Student: The target is a bacterial BON domain-containing protein: MTTYPCCYEVRLDGRLDERWAGWFDGMTVTTDGDGTTTLRGPLVDQAALHGLLRRVHDLGLALVSVTRLDPGH

The starting antibody Fv, numbered sequentially along each chain, is: VH: EVQLVESGGGLVQPGGSLKLSCAASGFTISSYNINWVRQAPGKGLEWVARIQIDTLFDDTYYADSVKDRFTISRDDSKNTAYLQMNNLKTEDTAVYYCAREDKDYPQSLDYWGQGTLVTVSS VL: QTVVTQEPSLTVSPGGTVTLTCGSSTGVGAPGQAANWVQQKPGQAPRGLIGSTDIRLSGTPARFSGSLLGGKAALTLSGVQPEDEAEYYCLLSVPPTFVFGGGTKLTVL

The predicted pose of the binder on its target:
Amino acid sequence: MTTYPCCYEVRLDGRLDERWAGWFDGMTVTTDGDGTTTLRGPLVDQAALHGLLRRVHDLGLALVSVTRLDPGH
Amino acid sequence: EVQLVESGGGLVQPGGSLKLSCAASGFTISSYNINWVRQAPGKGLEWVARIQIDTLFDDTYYADSVKDRFTISRDDSKNTAYLQMNNLKTEDTAVYYCAREDKDYPQSLDYWGQGTLVTVSS
Amino acid sequence: QTVVTQEPSLTVSPGGTVTLTCGSSTGVGAPGQAANWVQQKPGQAPRGLIGSTDIRLSGTPARFSGSLLGGKAALTLSGVQPEDEAEYYCLLSVPPTFVFGGGTKLTVL
């Protein structure tokens, strides 16, 4: 009787330092060597995904991609 | 080198309109978030408006004091940002600066223009 | 509504060390809030000094450093020069917007 929410990967063009990690509660923030940032973690539903994308937008970083990961296929 | 040059300031009566320009050189304006900041004579700095490079939602934001009267925009083909100011009030009298946000560290204003003076008086 | 508070004025001797502070009603270390520091010398346009609380922006001398101290943002000037006499504004990032402090007038005597 358990349904697990999907894990997402969101890539941004720009650098976020660890101070911003709290802005994305529940997401792991990794700054890549190419000047991009990767957010990764679980989002319980579409409303949570849209809330995360709003938070990205509010910072003003360009969105590169949104990829749904586990538990699909 | 990075430069921002404001223009379009002047003397206007209350209720009037002006359009300010912020011409960018040394960088492509469409790749950066741009802000307008103003400074009333003898006073501190006040943030006015912001335009972002990504438009998933709304791409513009305003201080409460100017909402519904001011509109920030840009023309990428002219490498220029604009501030349309309508229904001007005497409290809008200020030097208006445009400033660029750093690309790597968002919401960090790295380069500023020299400003353009707007005077609103009868 | 976020309010940003700075010392109205401070004085330092040449070669001395001074720390300017920036407090906010919601706490500078709150999630999504970062401090920026802007310098404005008399009669001149503002210039960005520090972004993201502790990142020196292009052209900022090494004697300027940013940090968090006791729930406030801090700008520390070590080895102050006469040309550092200016007004220093704290600009708090409150995404998607910004809030300026009232500025600190630094006098070098």

Every structure and binding outcome here comes from computation rather than experiment. What does the first step, VH Asp59Lys + VH Gln107Tyr + VL Asp54Ile, do?

Tutor: It is predicted to weaken binding, so the starting design remains our baseline, the best so far. There, VL Asp54 forms a salt bridge with target Arg19, which isoleucine cannot make. VH Asp59 only grazes target His57, and VH Gln107 brushes target Asp58 and Leu59. The variant cannot be placed reliably on the target, and no single swap can be blamed.

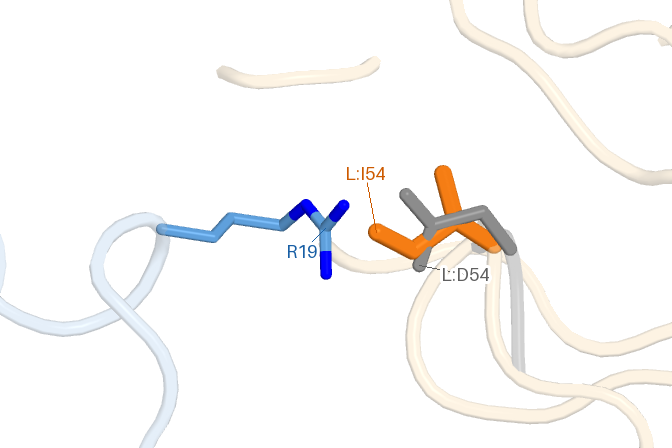
VL Asp54Ile near target Arg19, overlaid on the baseline pose, with the old side chain gray, the new one orange and the target's residues blue. Dashes in these pictures mark polar contacts in a single prediction; the description keeps to bonds found in a majority of the models.

Student: What about VH Asn33Asp + VH Asp104Tyr + VH Tyr105Phe?

Tutor: The predicted effect is negative. In the baseline, VH Asn33 hydrogen-bonds to the backbone of target Gly60, while VH Asp104 and Tyr105 rest against target Arg15, the aspartate adding a backbone-to-backbone hydrogen bond. A charge beside Gly60 may be unwelcome, but with three swaps and no dependable pose, that is a guess.

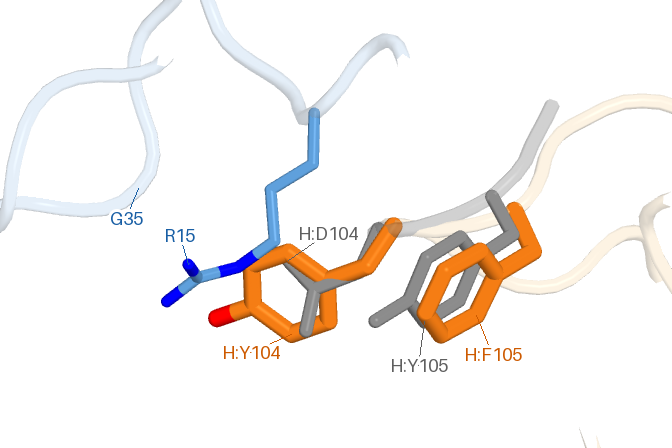
VH Asp104Tyr + VH Tyr105Phe, overlaid on the baseline pose, with target Arg15 and Gly35.

Student: And VH Phe57Thr + VH Tyr105Glu + VL Pro95Val?

Tutor: Together they are predicted to destabilize the complex. VH Phe57 normally lies against target Leu53, Arg54 and His57, VH Tyr105 against target Arg15, and VL Pro95 against target Trp23, Asp58 and Leu59. Removing those rings plausibly costs packing, though the variant's placement is too uncertain to tell.

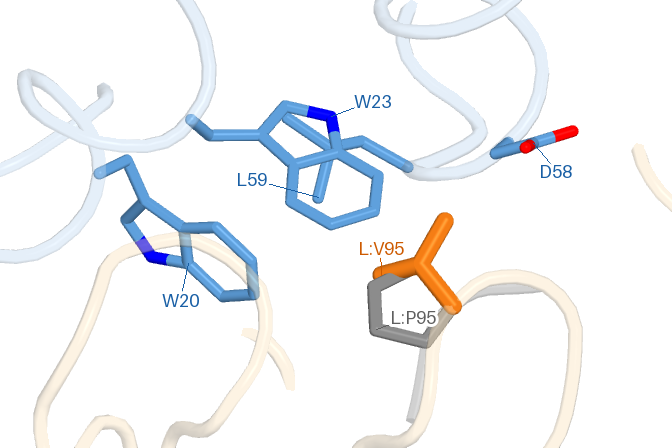
VL Pro95Val, overlaid on the baseline pose, with target Trp20, Trp23, Asp58 and Leu59.

Student: How does VH Tyr105Leu fare?

Tutor: Predicted binding is about the same, so the baseline stays. Leucine gives up this CDR-H3 position's contact with target Arg15, while VL Pro31 picks up target Trp23. The tyrosine ring appears dispensable.

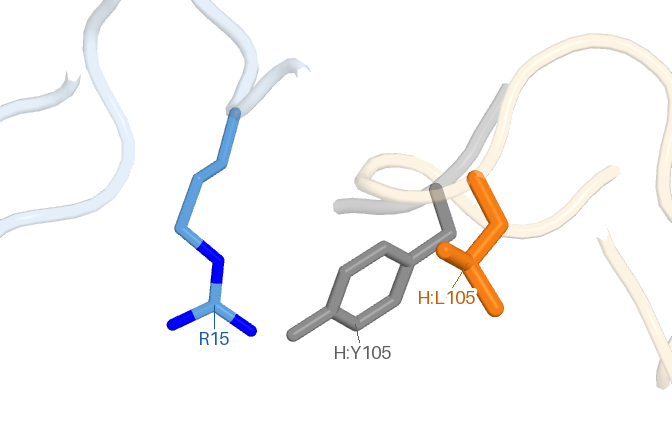
VH Tyr105Leu with target Arg15.

Student: What happens with VL Pro95Gln?

Tutor: This swap is predicted to diminish binding. No trustworthy pose emerges, but the lone change suggests that this CDR-L3 proline matters. Its compact, rigid ring probably suits target Trp23 and Leu59 better than a flexible polar chain does, and it may also hold the loop in shape.

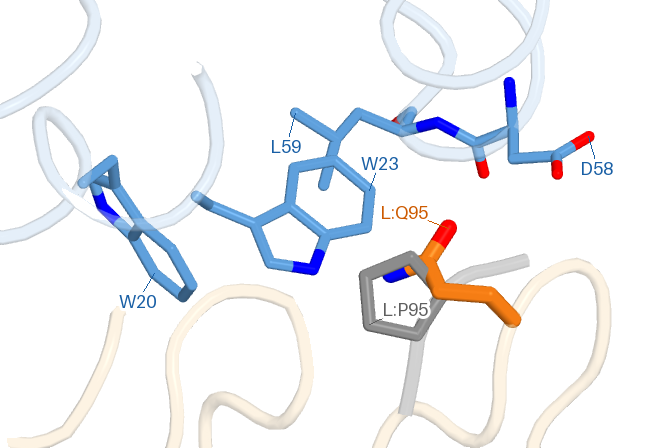
VL Pro95Gln with target Trp20, Trp23, Asp58 and Leu59.

Student: And VL Pro31Gly?

Tutor: The predicted effect is neutral. This CDR-L1 proline sits against target Gly22, whereas glycine only skims Gly22 and Trp23. That packing seems to contribute little here, but with nothing gained, proline stays.

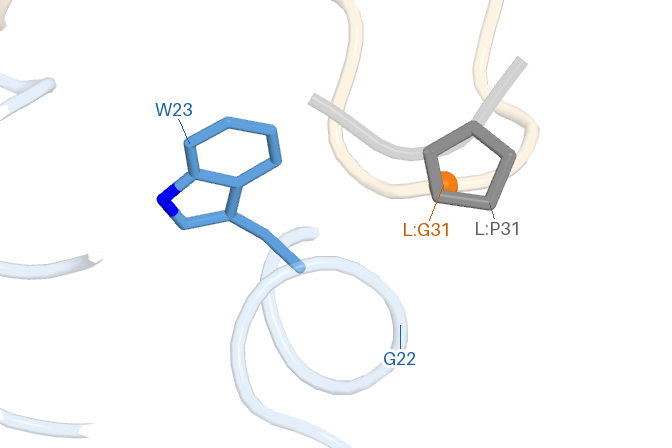
VL Pro31Gly with target Gly22 and Trp23.

Student: What does VH Ile53Thr + VH Asp54Met + VL Asp54Tyr do?

Tutor: It leaves predicted binding roughly unchanged and is not kept. VH Thr53 loses a faint touch on target Gly60 and Ala62, while VH Met54 packs against target His57 and Leu63, where aspartate made little contact. VL Tyr54 trades the salt bridge to target Arg19 for packing, and VL Ser52 loses its backbone hydrogen bond to that arginine. Gains and losses may cancel, but the salt bridge is evidently replaceable in this combination.

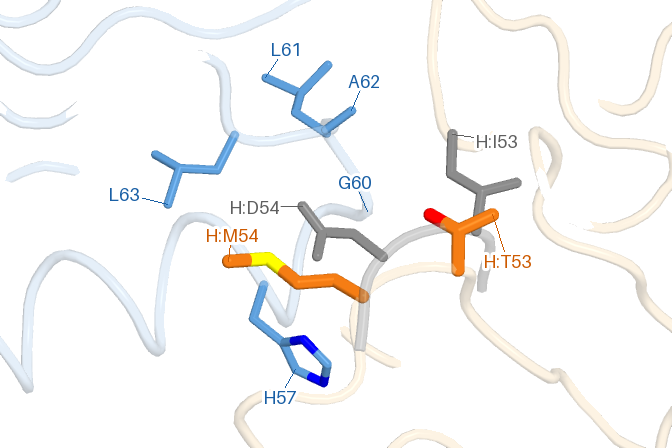
VH Asp54Met + VH Ile53Thr with target His57, Gly60, Leu61, Ala62 and Leu63.

Student: How about VH Phe57His?

Tutor: It is predicted to weaken binding. Phenylalanine in CDR-H2 covers a helical patch formed by target Leu53, Arg54 and His57. Histidine is also aromatic, but smaller and more polar. Its contacts cannot be assigned with confidence, so I can only infer that the patch prefers a hydrophobic ring.

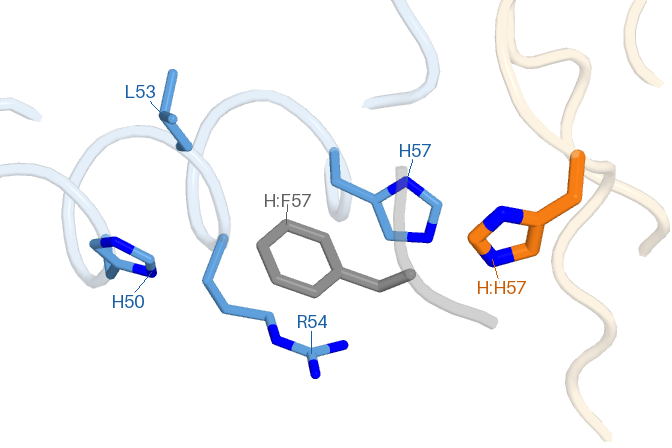
VH Phe57His, overlaid on the baseline pose, with target His50, Leu53, Arg54 and His57.

Student: And next door, VH Asp58Tyr?

Tutor: The prediction hardly moves, and aspartate stays. Both residues hydrogen-bond to target His57 through their own backbone, which probably explains why such a different side chain is tolerated.

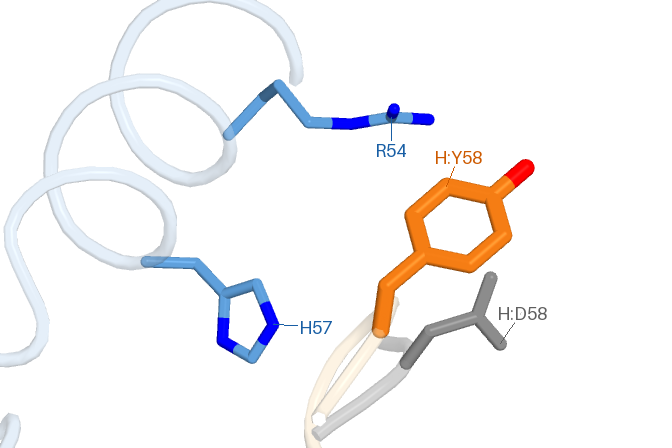
VH Asp58Tyr with target Arg54 and His57.

Student: What comes of VH Asp104Gly?

Tutor: No real change in binding is predicted, so the baseline holds. Glycine loses the backbone hydrogen bond and most of the contact with target Arg15, but VH Lys103 gains a salt bridge to target Asp13, which may compensate.

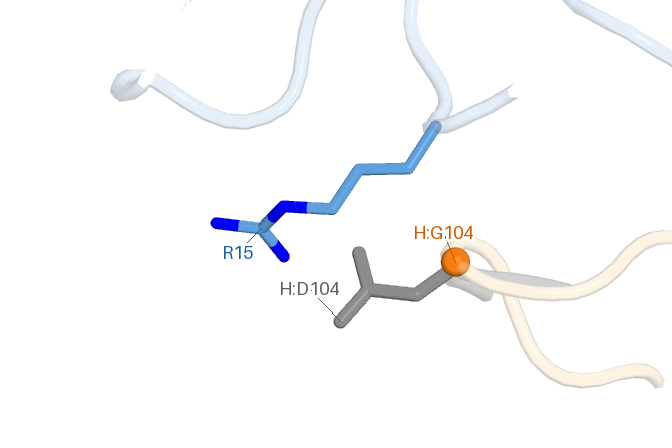
VH Asp104Gly with target Arg15.

Student: What about VL Ala34Gln?

Tutor: It is predicted to strengthen binding greatly and becomes the baseline. Alanine simply rests against target Trp20. Glutamine keeps that contact, and its longer, amide-tipped chain also hydrogen-bonds to target Arg19. Elsewhere, VH Asn33 gains packing against target Gly60, VH Asp54 a hydrogen bond to target His57, and VH Pro106 contact with target Trp20. The size of the gain may reflect both chains seating more snugly.

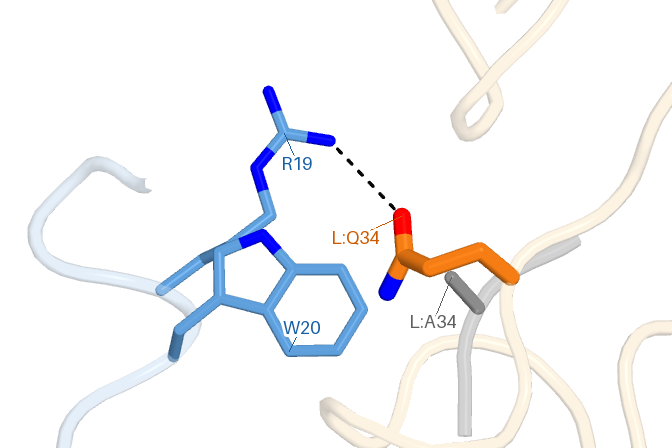
VL Ala34Gln with target Arg19 and Trp20.

Student: From there, what does VH Leu56Tyr + VL Pro31Val + VL Gly32Ile do?

Tutor: The predicted effect is negative, so the swaps are dropped. VH Tyr56 makes fuller contact with target Leu63 than leucine does. However, VL Pro31 lies against target Trp20, Gly22 and Trp23 in this baseline, with VL Gly32 grazing both tryptophans, and neither replacement holds a steady contact.

VL Gln33 gains packing against target Arg19, and VL Gln34 a hydrogen bond to target Trp20, yet the VH contacts gained in the previous step disappear. Branched residues in CDR-L1 may shift the whole Fv, though the swaps are not separated here.

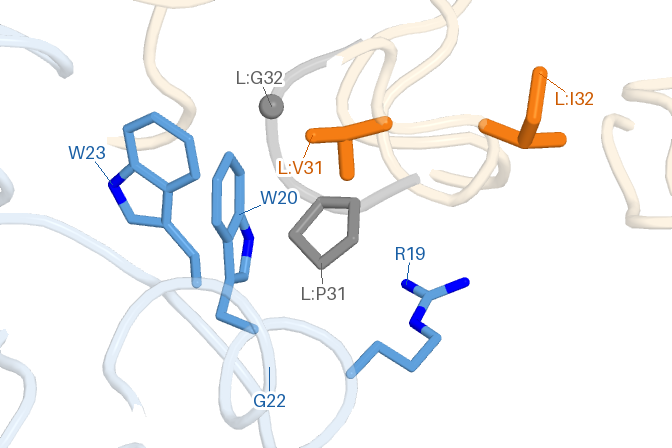
VL Pro31Val + VL Gly32Ile with target Arg19, Trp20, Gly22 and Trp23.

Student: And VH Asp104Tyr on its own?

Tutor: That is predicted to boost binding, and it joins the baseline. Tyrosine gives up a salt bridge that aspartate makes with target Arg15 by this stage, but retains the packing and backbone hydrogen bond and also reaches target Gly14 and Gly35. Glycines leave backbone exposed, a plausible resting place for a flat ring. The same swap is part of the unfavorable second step, so its partners or the earlier baseline probably account for that result.

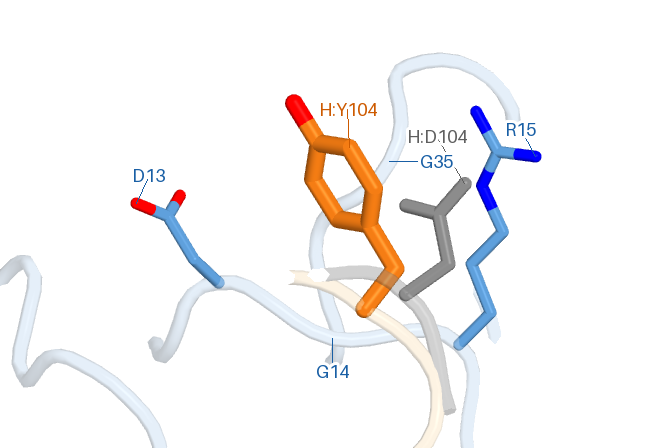
VH Asp104Tyr with target Asp13, Gly14, Arg15 and Gly35.

Student: How does VL Ser93Ala turn out?

Tutor: It is predicted to destabilize the complex, so serine stays. Neither residue steadily touches the target, yet VH Arg50 loses its hydrogen bond to the backbone of target Asp58, VH Tyr104 loses target Gly14, and VH Pro106 loses target Leu59. The effect looks indirect, with the hydroxyl perhaps helping to organize the binding loops.

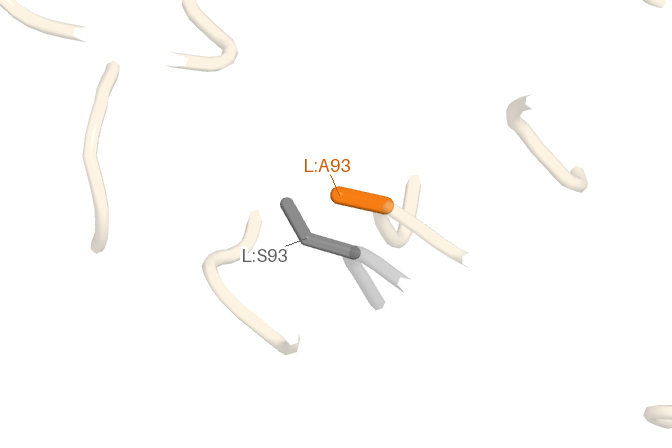
VL Ser93Ala, with no target residue near enough to draw.

Student: What about VL Pro31Leu?

Tutor: Leucine is predicted to diminish binding and is not kept. It only brushes target Trp23, where proline fits against Trp20, Gly22 and Trp23. Since glycine is tolerated on the earlier baseline and valine also loses contact, the trouble may be bulk more than a strict need for proline.

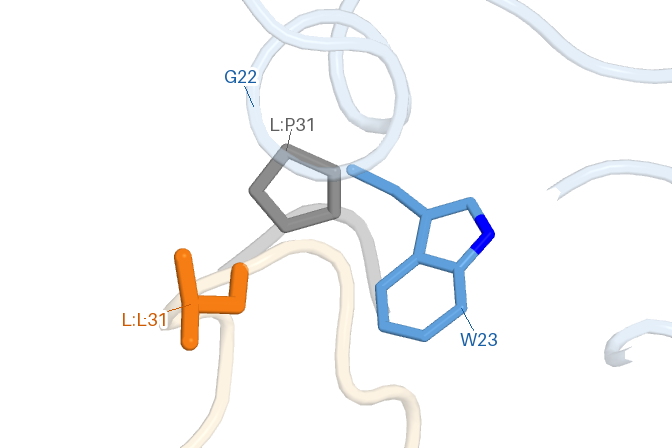
VL Pro31Leu with target Gly22 and Trp23, the old binder overlaid on the new pose.

Student: And VL Ala30Thr?

Tutor: Predicted binding stays level, and alanine remains. Neither side chain makes lasting contact with the target, so there is probably little to gain or lose.

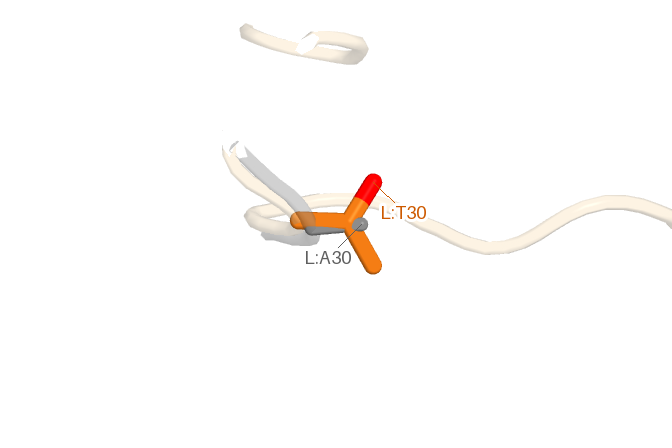
VL Ala30Thr, with no target residue close enough to show.

Student: What does VH Asn33Val + VH Gln52Asn + VH Gln107Met do?

Tutor: The predicted effect is positive, and all three enter the baseline. VH Val33 loses the hydrogen bond to target Gly60 but still packs there. The shorter VH Asn52 keeps glutamine's hydrogen bonds to target His57 and adds packing. VH Met107 settles against target Leu59, a natural hydrophobic partner that glutamine hardly reaches.

VH Ile53 also gains target Leu61, while packing is lost between VH Asp54 and target His57 and between VL Pro31 and target Trp20. A better nonpolar fit around target Leu59 to Leu61 is a reasonable explanation, but the credit belongs to the group.

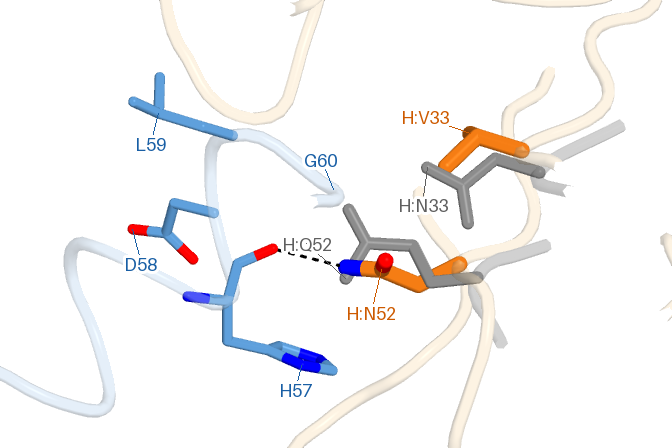
VH Gln52Asn + VH Asn33Val with target His57, Asp58, Leu59 and Gly60.

Student: Which design is best overall?

Tutor: The one carrying VL Ala34Gln + VH Asp104Tyr + VH Asn33Val + VH Gln52Asn + VH Gln107Met. It is predicted to bind far better than the start, with a confidently modelled interface: VH: EVQLVESGGGLVQPGGSLKLSCAASGFTISSYVINWVRQAPGKGLEWVARINIDTLFDDTYYADSVKDRFTISRDDSKNTAYLQMNNLKTEDTAVYYCAREDKYYPMSLDYWGQGTLVTVSS VL: QTVVTQEPSLTVSPGGTVTLTCGSSTGVGAPGQQANWVQQKPGQAPRGLIGSTDIRLSGTPARFSGSLLGGKAALTLSGVQPEDEAEYYCLLSVPPTFVFGGGTKLTVL

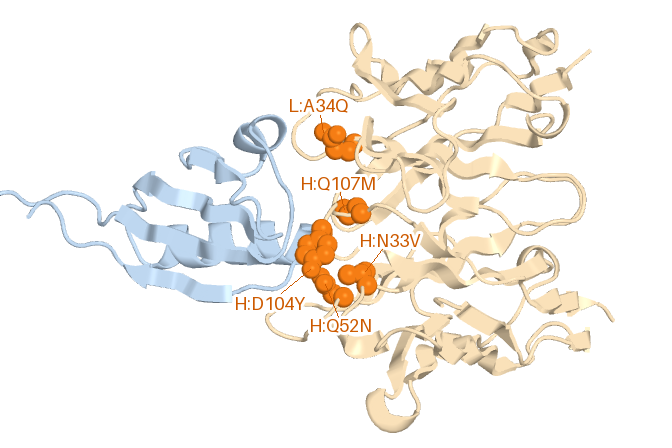
The whole final complex, with the target pale blue, the binder pale orange and the side chains that differ from the start as orange spheres.

Student: So what does this target want from a binder?

Tutor: At target Arg19 and Trp20, the predictions favor a side chain that can both hydrogen-bond and pack, as VL Gln34 does. At target Gly14, Arg15 and Gly35, they favor a broad ring like VH Tyr104 that preserves the backbone hydrogen bond.

From target Leu53 to Leu61, they favor nonpolar cover from VH Phe57, VH Pro106 and VL Pro95, along with the combination of VH Val33, Asn52 and Met107. Hydrogen bonds accompany that cover, from VH Arg50 to the target's backbone and from VH Asn52, Asp54, Asp58 and Tyr61 to target His57.

They tolerate the single swaps tried at VH 58, VH 105 and VL 30. They argue against polar replacements for VH Phe57 or VL Pro95, bulky side chains at VL 31, and removing the hydroxyl of VL Ser93, even though it makes no steady contact with the target.